The target is nucleoside 2-deoxyribosyltransferase from Actinomycetes.

Target sequence: MSARELTICSSSKYYDVVRTVTGHLAERGITVNTPRFDFNEELVEVTPEQKRKLTHEFLDKIRRSAAIYIVAGDGYTGRSVCIETGFAAALGLPVYISEPPAEAAVAALVTAVVSTADAPDFLAGALTDGS

Starting minibinder: GEEDREEWYEELLYELLEIYFENLPEDDDDDDIDDNAIVLAFAFAYVNAKINGDPDKAPFFESVLEEYADPEAQDAYKEMMELVKRYLQ

Predicted structure:
């Protein structure tokens, strides 16, 4: 686990927001792991074997991180984000999210809601204190 | 030691993930949260509550798991809970 490393979880629907937030986090010295922006499961057919490998690779990023930050829109988190949230919770990582999630199961696992505008300063402080 | 305990705990998490993939329909739509994903997420939460020191939350997560155990999710749910039981004995 790296004290200044963060994984962003998001549906591909919000990757433009993820890119912006990532830039602001990096400006504050945070190492940011993101989803693959060139890969949109809604538009590209993925074999079950490929999905398994991609999931394992992404969960390895979460294992190295001090927290996750979920970029959500209109309460939407998606299937992969649901799994990633549970995994982070099981590792004892704080789970931050940009908006309250619509799914009650995900809401039960969230540590705090932090808007995308507030996230860079908030996470820079939270990850420093968590070291 | 502590290194050995963390190793088995992470193995448990990845084995739960494997059960999820073994029970996925081949042509499932990734756009919606499905019952199998909810079951996995709450299996992770249940394990965390039982092992890492918030056991009062475990009954809540177990009740959520039971709610989402429709026919397709029941196989995954049963396998996941059996696996967790073996690790927690």
């Amino acid at each position: 686990m790296s004290a200044r490393e963060l994984t962003i979880c998001s549906s591909s629907k919000y990757y433009d927001v993820v890119r912006t937030v990532t830039g602001h986090l990096a400006e504050r010295g945070i190492t940011v792991n993101t989803p693959r922006f060139d890969f949109n499961e809604e538009l590209v057919e993925v074999t079950p074997e490929q999905k398994r490998k991609l999931t394992h690779e992404f969960l390895d990023k979460i294992r190295r991180s001090a927290a996750i930050y979920i970029v959500a829109g209109d309460g939407y988190t998606g299937r992969s984000v649901c799994i990633e949230t549970g995994f982070a919770a099981a590792l004892g990582l704080p789970v931050y999210i940009s908006e309250p999630p619509a799914e009650a199961a995900v809401a039960a696992l969230v540590t705090a809601v932090v808007s995308t505008a507030d996230a860079p300063d908030f996470l820079a402080g939270a990850l420093t204190d968590g070291s | 030691g502590e290194e050995d305990r963390e190793e088995w705990y992470e193995e448990l998490l990845y084995e739960l993930l494997e059960i999820y993939f073994e029970n996925l329909p081949e042509d499932d739509d990734d756009d919606d949260i499905d019952d199998n994903a909810i079951v996995l997420a709450f299996a992770f939460a249940y394990v965390n509550a039982k092992i890492n020191g918030d056991p009062d939350k475990a009954p809540f997560f177990e009740s959520v798991l039971e709610e989402y155990a429709d026919p397709e999710a029941q196989d995954a749910y049963k396998e996941m809970m059996e696996l967790v039981k073996r690790y927690l004995q």

Nothing here was measured; all structures and effects on binding are a model's predictions.

The first mutant combines A41E and F60T. In the starting binder, Ala41 on helix 2 sits against target Cys82, and Phe60 on helix 3 rests on target Ala108. The pair is predicted to make binding weaker. Glu41 also reaches target Ala105 and Leu109, but Thr60 holds no lasting contact. Placing a charge among nonpolar groups and removing an aromatic ring could both be costly. The starting design remains the incumbent.

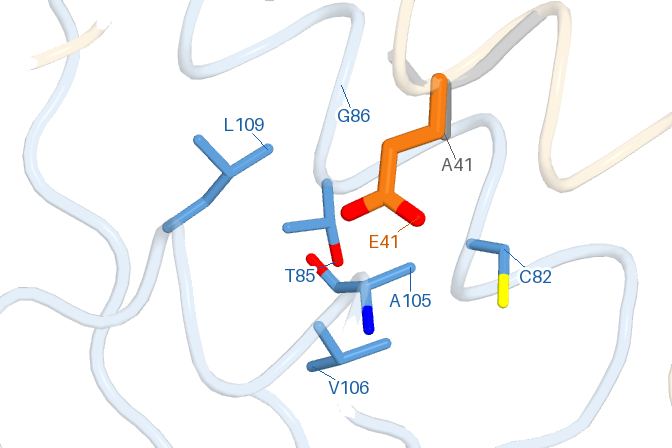
A41E near target Cys82, Ala105 and Leu109, with the old side chain gray, the new one orange and target residues blue. Throughout, dashed lines are the polar contacts of just the one model drawn; the text follows the consensus of the predictions, so the two can differ.

Next come Y14E, Y20Q, D30V and F42Y. Binder Tyr14 lies against target His56, Arg63 and Phe87 and hydrogen-bonds to Asp60. The binder's Tyr20 covers target Ile83, its Asp30 pairs with target Lys51, and its Phe42 meets target Ala105 and Ala108. The computed binding call is a loss. Tyr42 stays engaged, but the other three new residues only graze the target, so lost aromatic packing and the missing salt bridge are plausible causes.

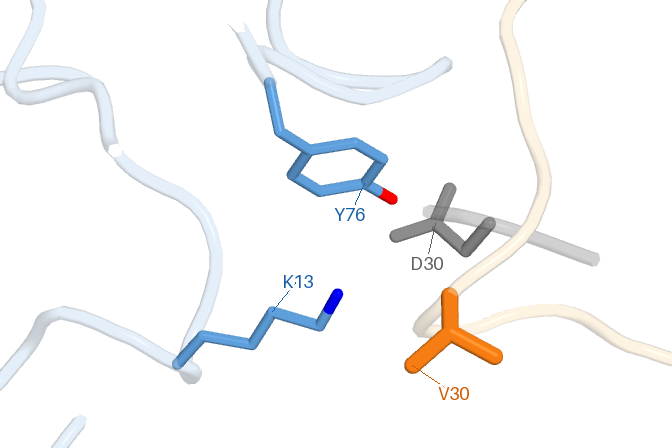
D30V near target Lys13 and Tyr76, with the old binder overlaid on the new pose.

F21Y and I38K change a helix 1 ring lying on target Arg52 and Thr55, and a helix 2 residue skimming target Cys82, Glu103 and Ala105. Under these substitutions, the interface is expected to become neither stronger nor weaker. Tyr21 adds a hydrogen bond to target Thr55, and Lys38 a salt bridge to target Glu103. These bonds may only repay the cost of shedding water. Neither substitution is kept.

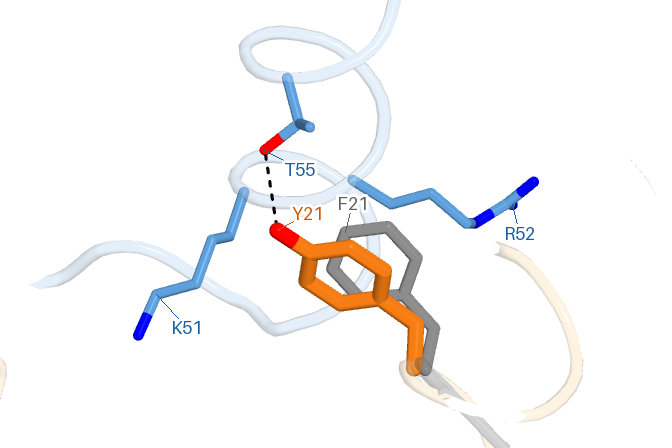
F21Y beside target Lys51, Arg52 and Thr55.

L17M and L40F replace binder Leu17, which nestles against target Thr55, His56 and Leu59, and binder Leu40, which touches target Ile83. In their presence, modelled binding appears greatly diminished. Met17 contacts target Leu59 and Ile83 but gives up Thr55 and His56, while the binder's Phe40 finds no additional partner. Both sites stay hydrophobic, which suggests that shape matters at one or both.

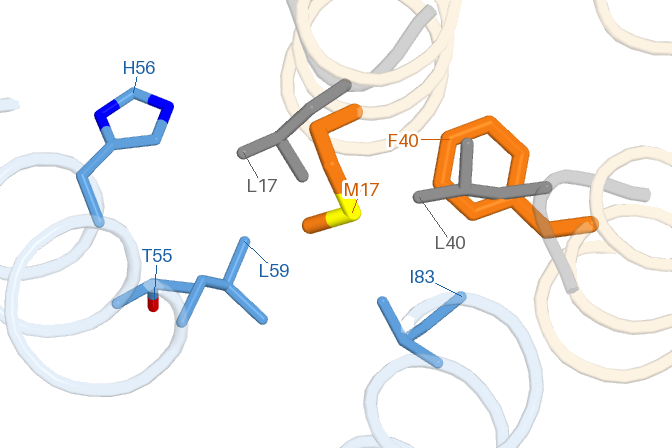
L17M and L40F with target Thr55, His56, Leu59 and Ile83.

Another mutant carries E26K, D32H, I33V and F44V. In the binder's loop, Glu26 has no steady partner, Asp32 brushes target Tyr76 and Arg79, and Ile33 fits against target Gly78, Cys82 and Glu103. Binder Phe44 spans target Gly86, Phe87 and Ala90. Evaluated computationally, the set hurts binding badly. Val33 loses target Glu103 and Val44 retains only target Ala90, while the other two sites change little. The smaller valines probably leave the interface underfilled.

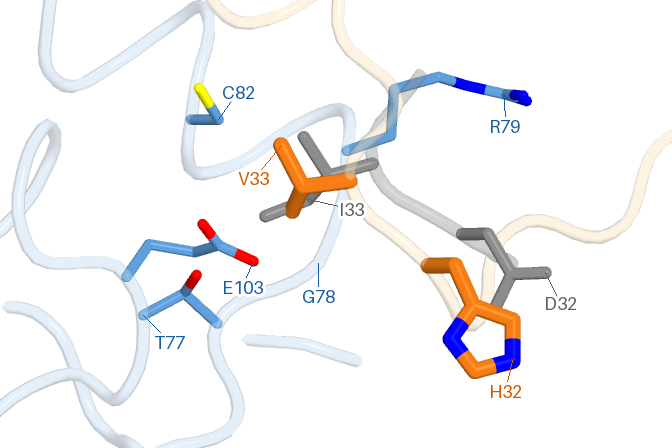
I33V and D32H near target Gly78, Arg79, Cys82 and Glu103.

F21R and L24M alter the binder ring on target Arg52 and Thr55 and a loop leucine just reaching target Arg79. Between incumbent and mutant, neither is predicted to be the better binder. Arg21 preserves that packing and hydrogen-bonds to target Thr55 and His56, but brings its charge close to target Arg52, so the effects may cancel. Met24 has no persistent contact. The incumbent stays.

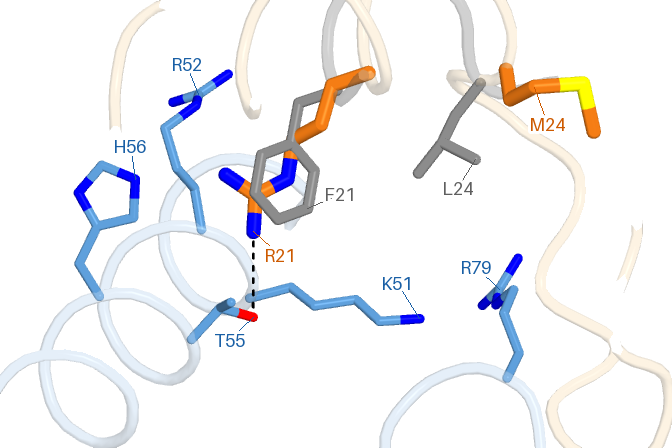
F21R and L24M with target Arg52, Thr55, His56 and Arg79.

Now take Y20F, F21Y, A37Q and N52R. Binder Tyr20 and Ala37 both touch target Ile83, Phe21 lies on target Arg52 and Thr55, and binder Asn52 grazes target Ala90. Together the substitutions make predicted binding much weaker. Yet Phe20 keeps its partner, Tyr21 and Gln37 add contacts, and the binder's new Arg52 remains peripheral. The contacts do not explain a drop this large, although glutamine might crowd the site alanine occupied.

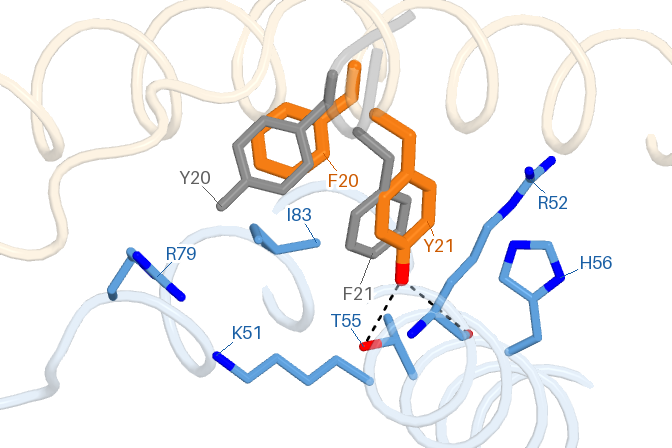
F21Y and Y20F with target Arg52, Thr55, His56 and Ile83.

I33L and F61Y affect the binder loop residue against target Gly78, Cys82 and Glu103 and the helix 3 ring on target Leu109. The predicted call for binding is a gain. Leu33 keeps all three partners, while Tyr61 only brushes its one. Elsewhere, binder Tyr14 gains target Leu59, binder Tyr68 gains target Ala105, and the loop's Asp30 and Asp31 no longer sit near target Glu41 and Glu42. Better overall seating with less repulsion may be responsible. Both substitutions enter the incumbent.

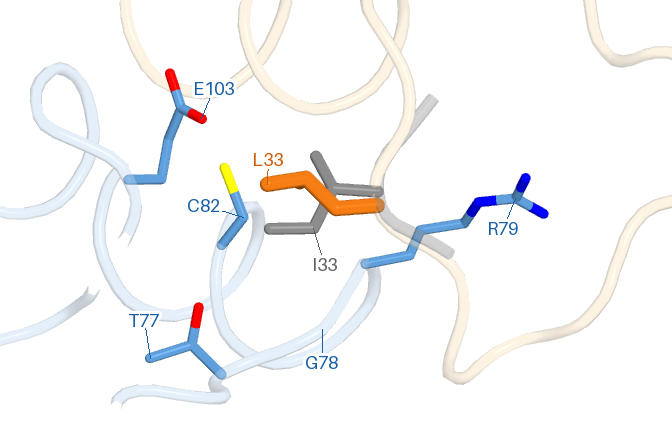
I33L beside target Gly78, Cys82 and Glu103.

On this background, F42K and Y68D replace two binder aromatics: Phe42, now on target Ala105 and Leu109, and Tyr68, which touches target Ala105 and hydrogen-bonds to Glu103. With this pair, the interface is expected to become weaker. Neither new residue keeps a steady contact. Charged groups probably suit this largely nonpolar patch poorly, and aspartate cannot ordinarily donate the hydrogen bond that tyrosine did.

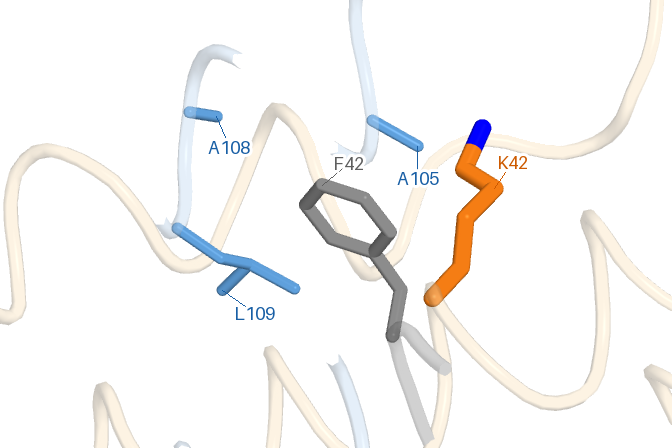
F42K near target Ala105, Ala108 and Leu109.

L33R and F44V change the binder leucine on target Gly78, Cys82 and Glu103 and the ring across target Gly86, Phe87 and Ala90. With both present, computed binding appears sharply diminished. Arg33 trades its packing for a salt bridge to target Glu103, and Val44 again reaches only target Ala90. Lost hydrophobic contact is the likely cause. Both F44V mutants fare very poorly, but both also alter binder position 33, so the blame cannot be divided.

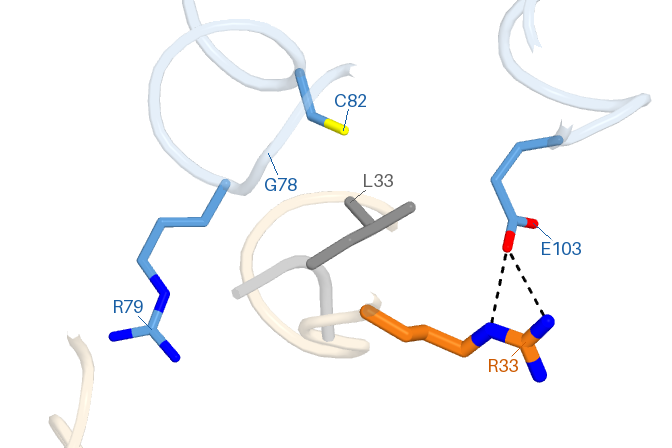
L33R with target Gly78, Arg79, Cys82 and Glu103.

Y20F and F42W exchange the binder's rings at target Ile83 and at target Ala105 and Leu109, respectively. In the model's evaluation, the pair hurts binding. Phe20 keeps its contact, but Trp42 holds only target Ala105, and binder Phe60 comes off target Ala108. Tryptophan may be too bulky here, though the missing Tyr20 hydroxyl could also contribute.

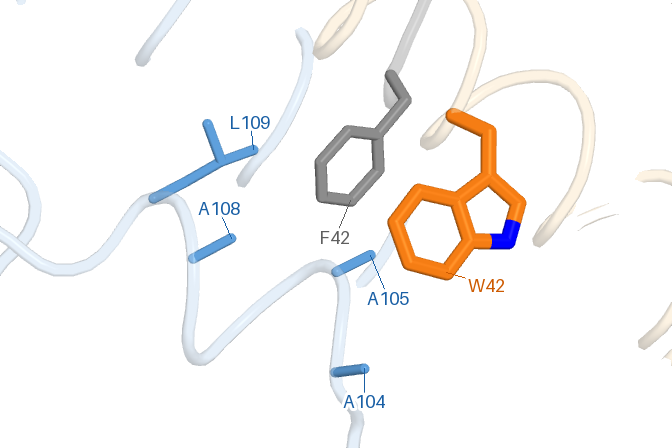
F42W beside target Ala105, Ala108 and Leu109.

L13I and Y61E involve binder Leu13, which rests on target Phe87 and Ala90, and binder Tyr61, lightly touching target Leu109. Of the two designs, the better predicted binder is the incumbent, by a wide margin. Ile13 keeps the same partners, and Glu61 has no stable one. Binder Tyr14 loses target Leu59, and binder Leu17 loses target Thr55 and His56. The beta-branched isoleucine may shift helix 1, or glutamate may be unwelcome beside a nonpolar patch.

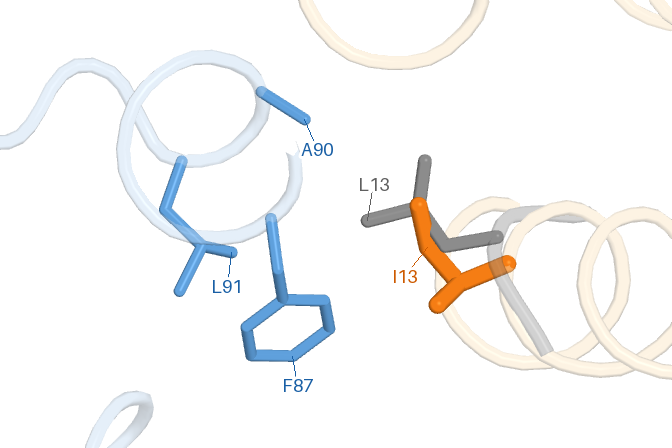
L13I with target Phe87, Ala90 and Leu91.

E6R and Y9L sit early in binder helix 1, where Glu6 has no regular partner and Tyr9 hydrogen-bonds to the backbone of target Ala90. They make modelled binding stronger. Both new residues only skim target Leu91, with Leu9 also near target Ala90, while binder Leu13 gains target Leu91 and binder Ile38 gains target Ala105. The direct contacts explain little, so the benefit may be indirect. Both substitutions are carried forward.

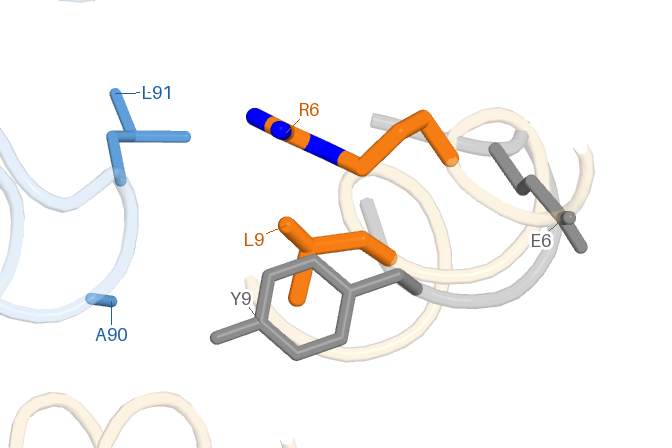
Y9L and E6R near target Ala90 and Leu91.

L13R, Y14D, F21E and E22Q all fall on binder helix 1. Its Leu13 touches target Phe87, Ala90 and Leu91; its Tyr14 meets target His56, Leu59, Asp60 and Phe87; its Phe21 covers target Lys51, Arg52 and Thr55; and its Glu22 grazes target Arg52. The computed call is a large loss of binding. Arg13 and Glu21 form salt bridges to target Asp60 and Arg52, respectively, but Asp14 retains only target His56, Gln22 disengages, and two existing salt bridges disappear. New ion pairs apparently cannot replace broad nonpolar packing.

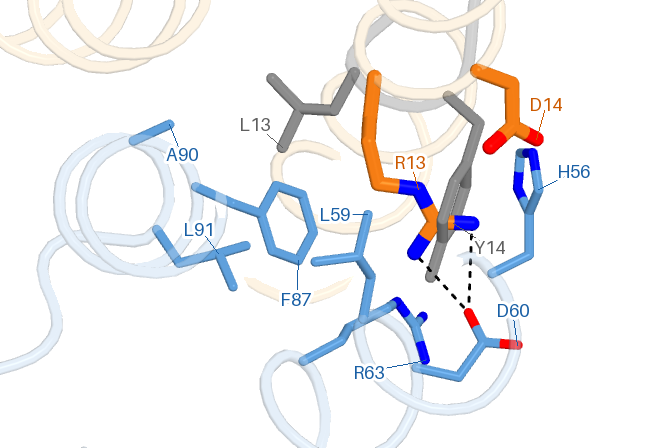
L13R and Y14D with target His56, Leu59, Asp60 and Phe87.

Consider D31E, D35S, A37S and N48G. Binder Asp31 bonds through its backbone to target Tyr76, Asp35 has no steady contact, Ala37 touches target Ile83, and Asn48 packs against and hydrogen-bonds to target Ala90. Under this set, the interface is predicted to become stronger. Glu31 adds a backbone-to-backbone hydrogen bond with target Arg79, Ser37 also reaches that arginine, and binder Asp32 bonds to target Tyr76. Ser35 stays free and Gly48 nearly lets go. A better anchored loop may outweigh that loss, and all four join the incumbent.

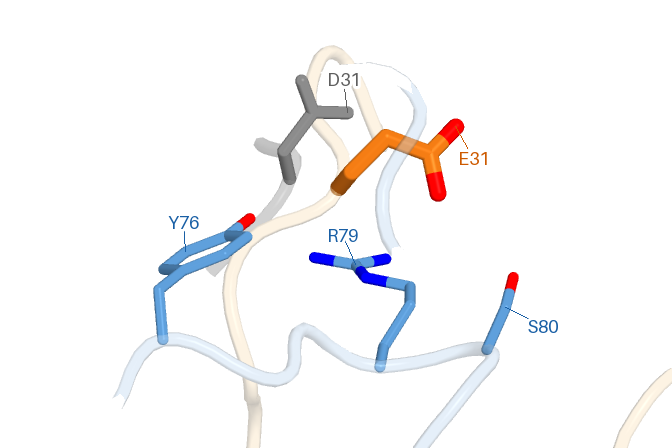
D31E beside target Tyr76, Arg79 and Ser80.

A41I and F60H revisit the binder alanine on target Cys82 and the ring on target Ala108. In their presence, predicted binding appears much diminished. Ile41 adds target Ile83 and Ala105, but His60 has no lasting contact, and the loop's new bonds from Glu31 and Asp32 are lost. As with A41E, a larger residue might wedge the surfaces apart, although both mutants also remove Phe60.

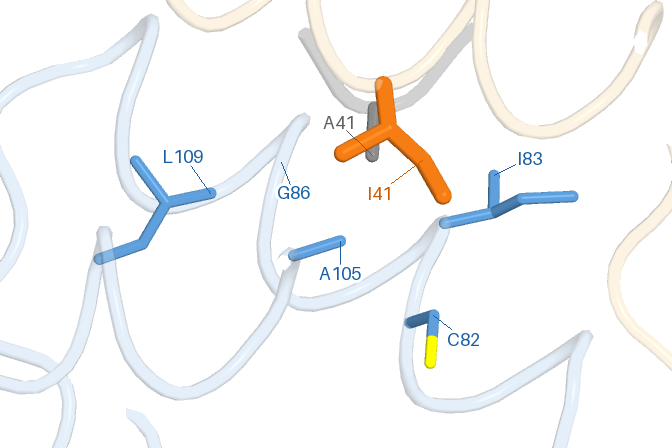
A41I with target Cys82, Ile83 and Ala105.

The best design overall therefore carries E6R, Y9L, D31E, I33L, D35S, A37S, N48G and F61Y. It is predicted to bind far better than the start, with a confidently modelled interface.

Final sequence: GEEDRREWLEELLYELLEIYFENLPEDDDDEDLDSNSIVLAFAFAYVGAKINGDPDKAPFYESVLEEYADPEAQDAYKEMMELVKRYLQ

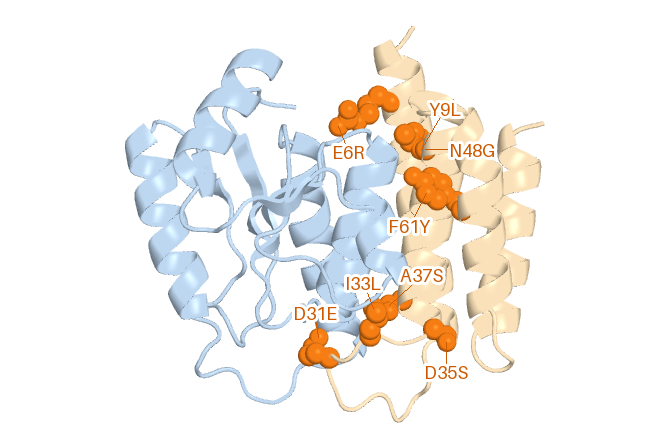
The final complex, with the target pale blue, the binder pale orange and side chains that differ from the start as orange spheres.

The predictions favor a binder with well-fitted hydrophobic side chains. On helix 1, that means Leu13, Tyr14, Leu17 and Tyr20 over target Thr55, Leu59, Ile83 and Phe87. Helix 2 contributes Leu40 at target Ile83, Phe44 at target Gly86 and Phe87, and small residues at binder positions 37 and 41. The binder's aromatics at 42, 60, 61 and 68 cover target Ala105, Ala108 and Leu109. Binder position 21 seems to accept phenylalanine, tyrosine or arginine, all of which reach target Arg52 and Thr55.

Around that core, the predictions favor an acidic binder loop bonded to target Tyr76 and Arg79, with its Leu33 against target Cys82, while binder Glu10 and Glu18 pair with target Arg63 and Arg52. They disfavor shrinking the core aromatics, enlarging the small helix 2 residues and trading packing for charge, even when a salt bridge results. Since every mutant combines substitutions, each single-position preference remains an inference.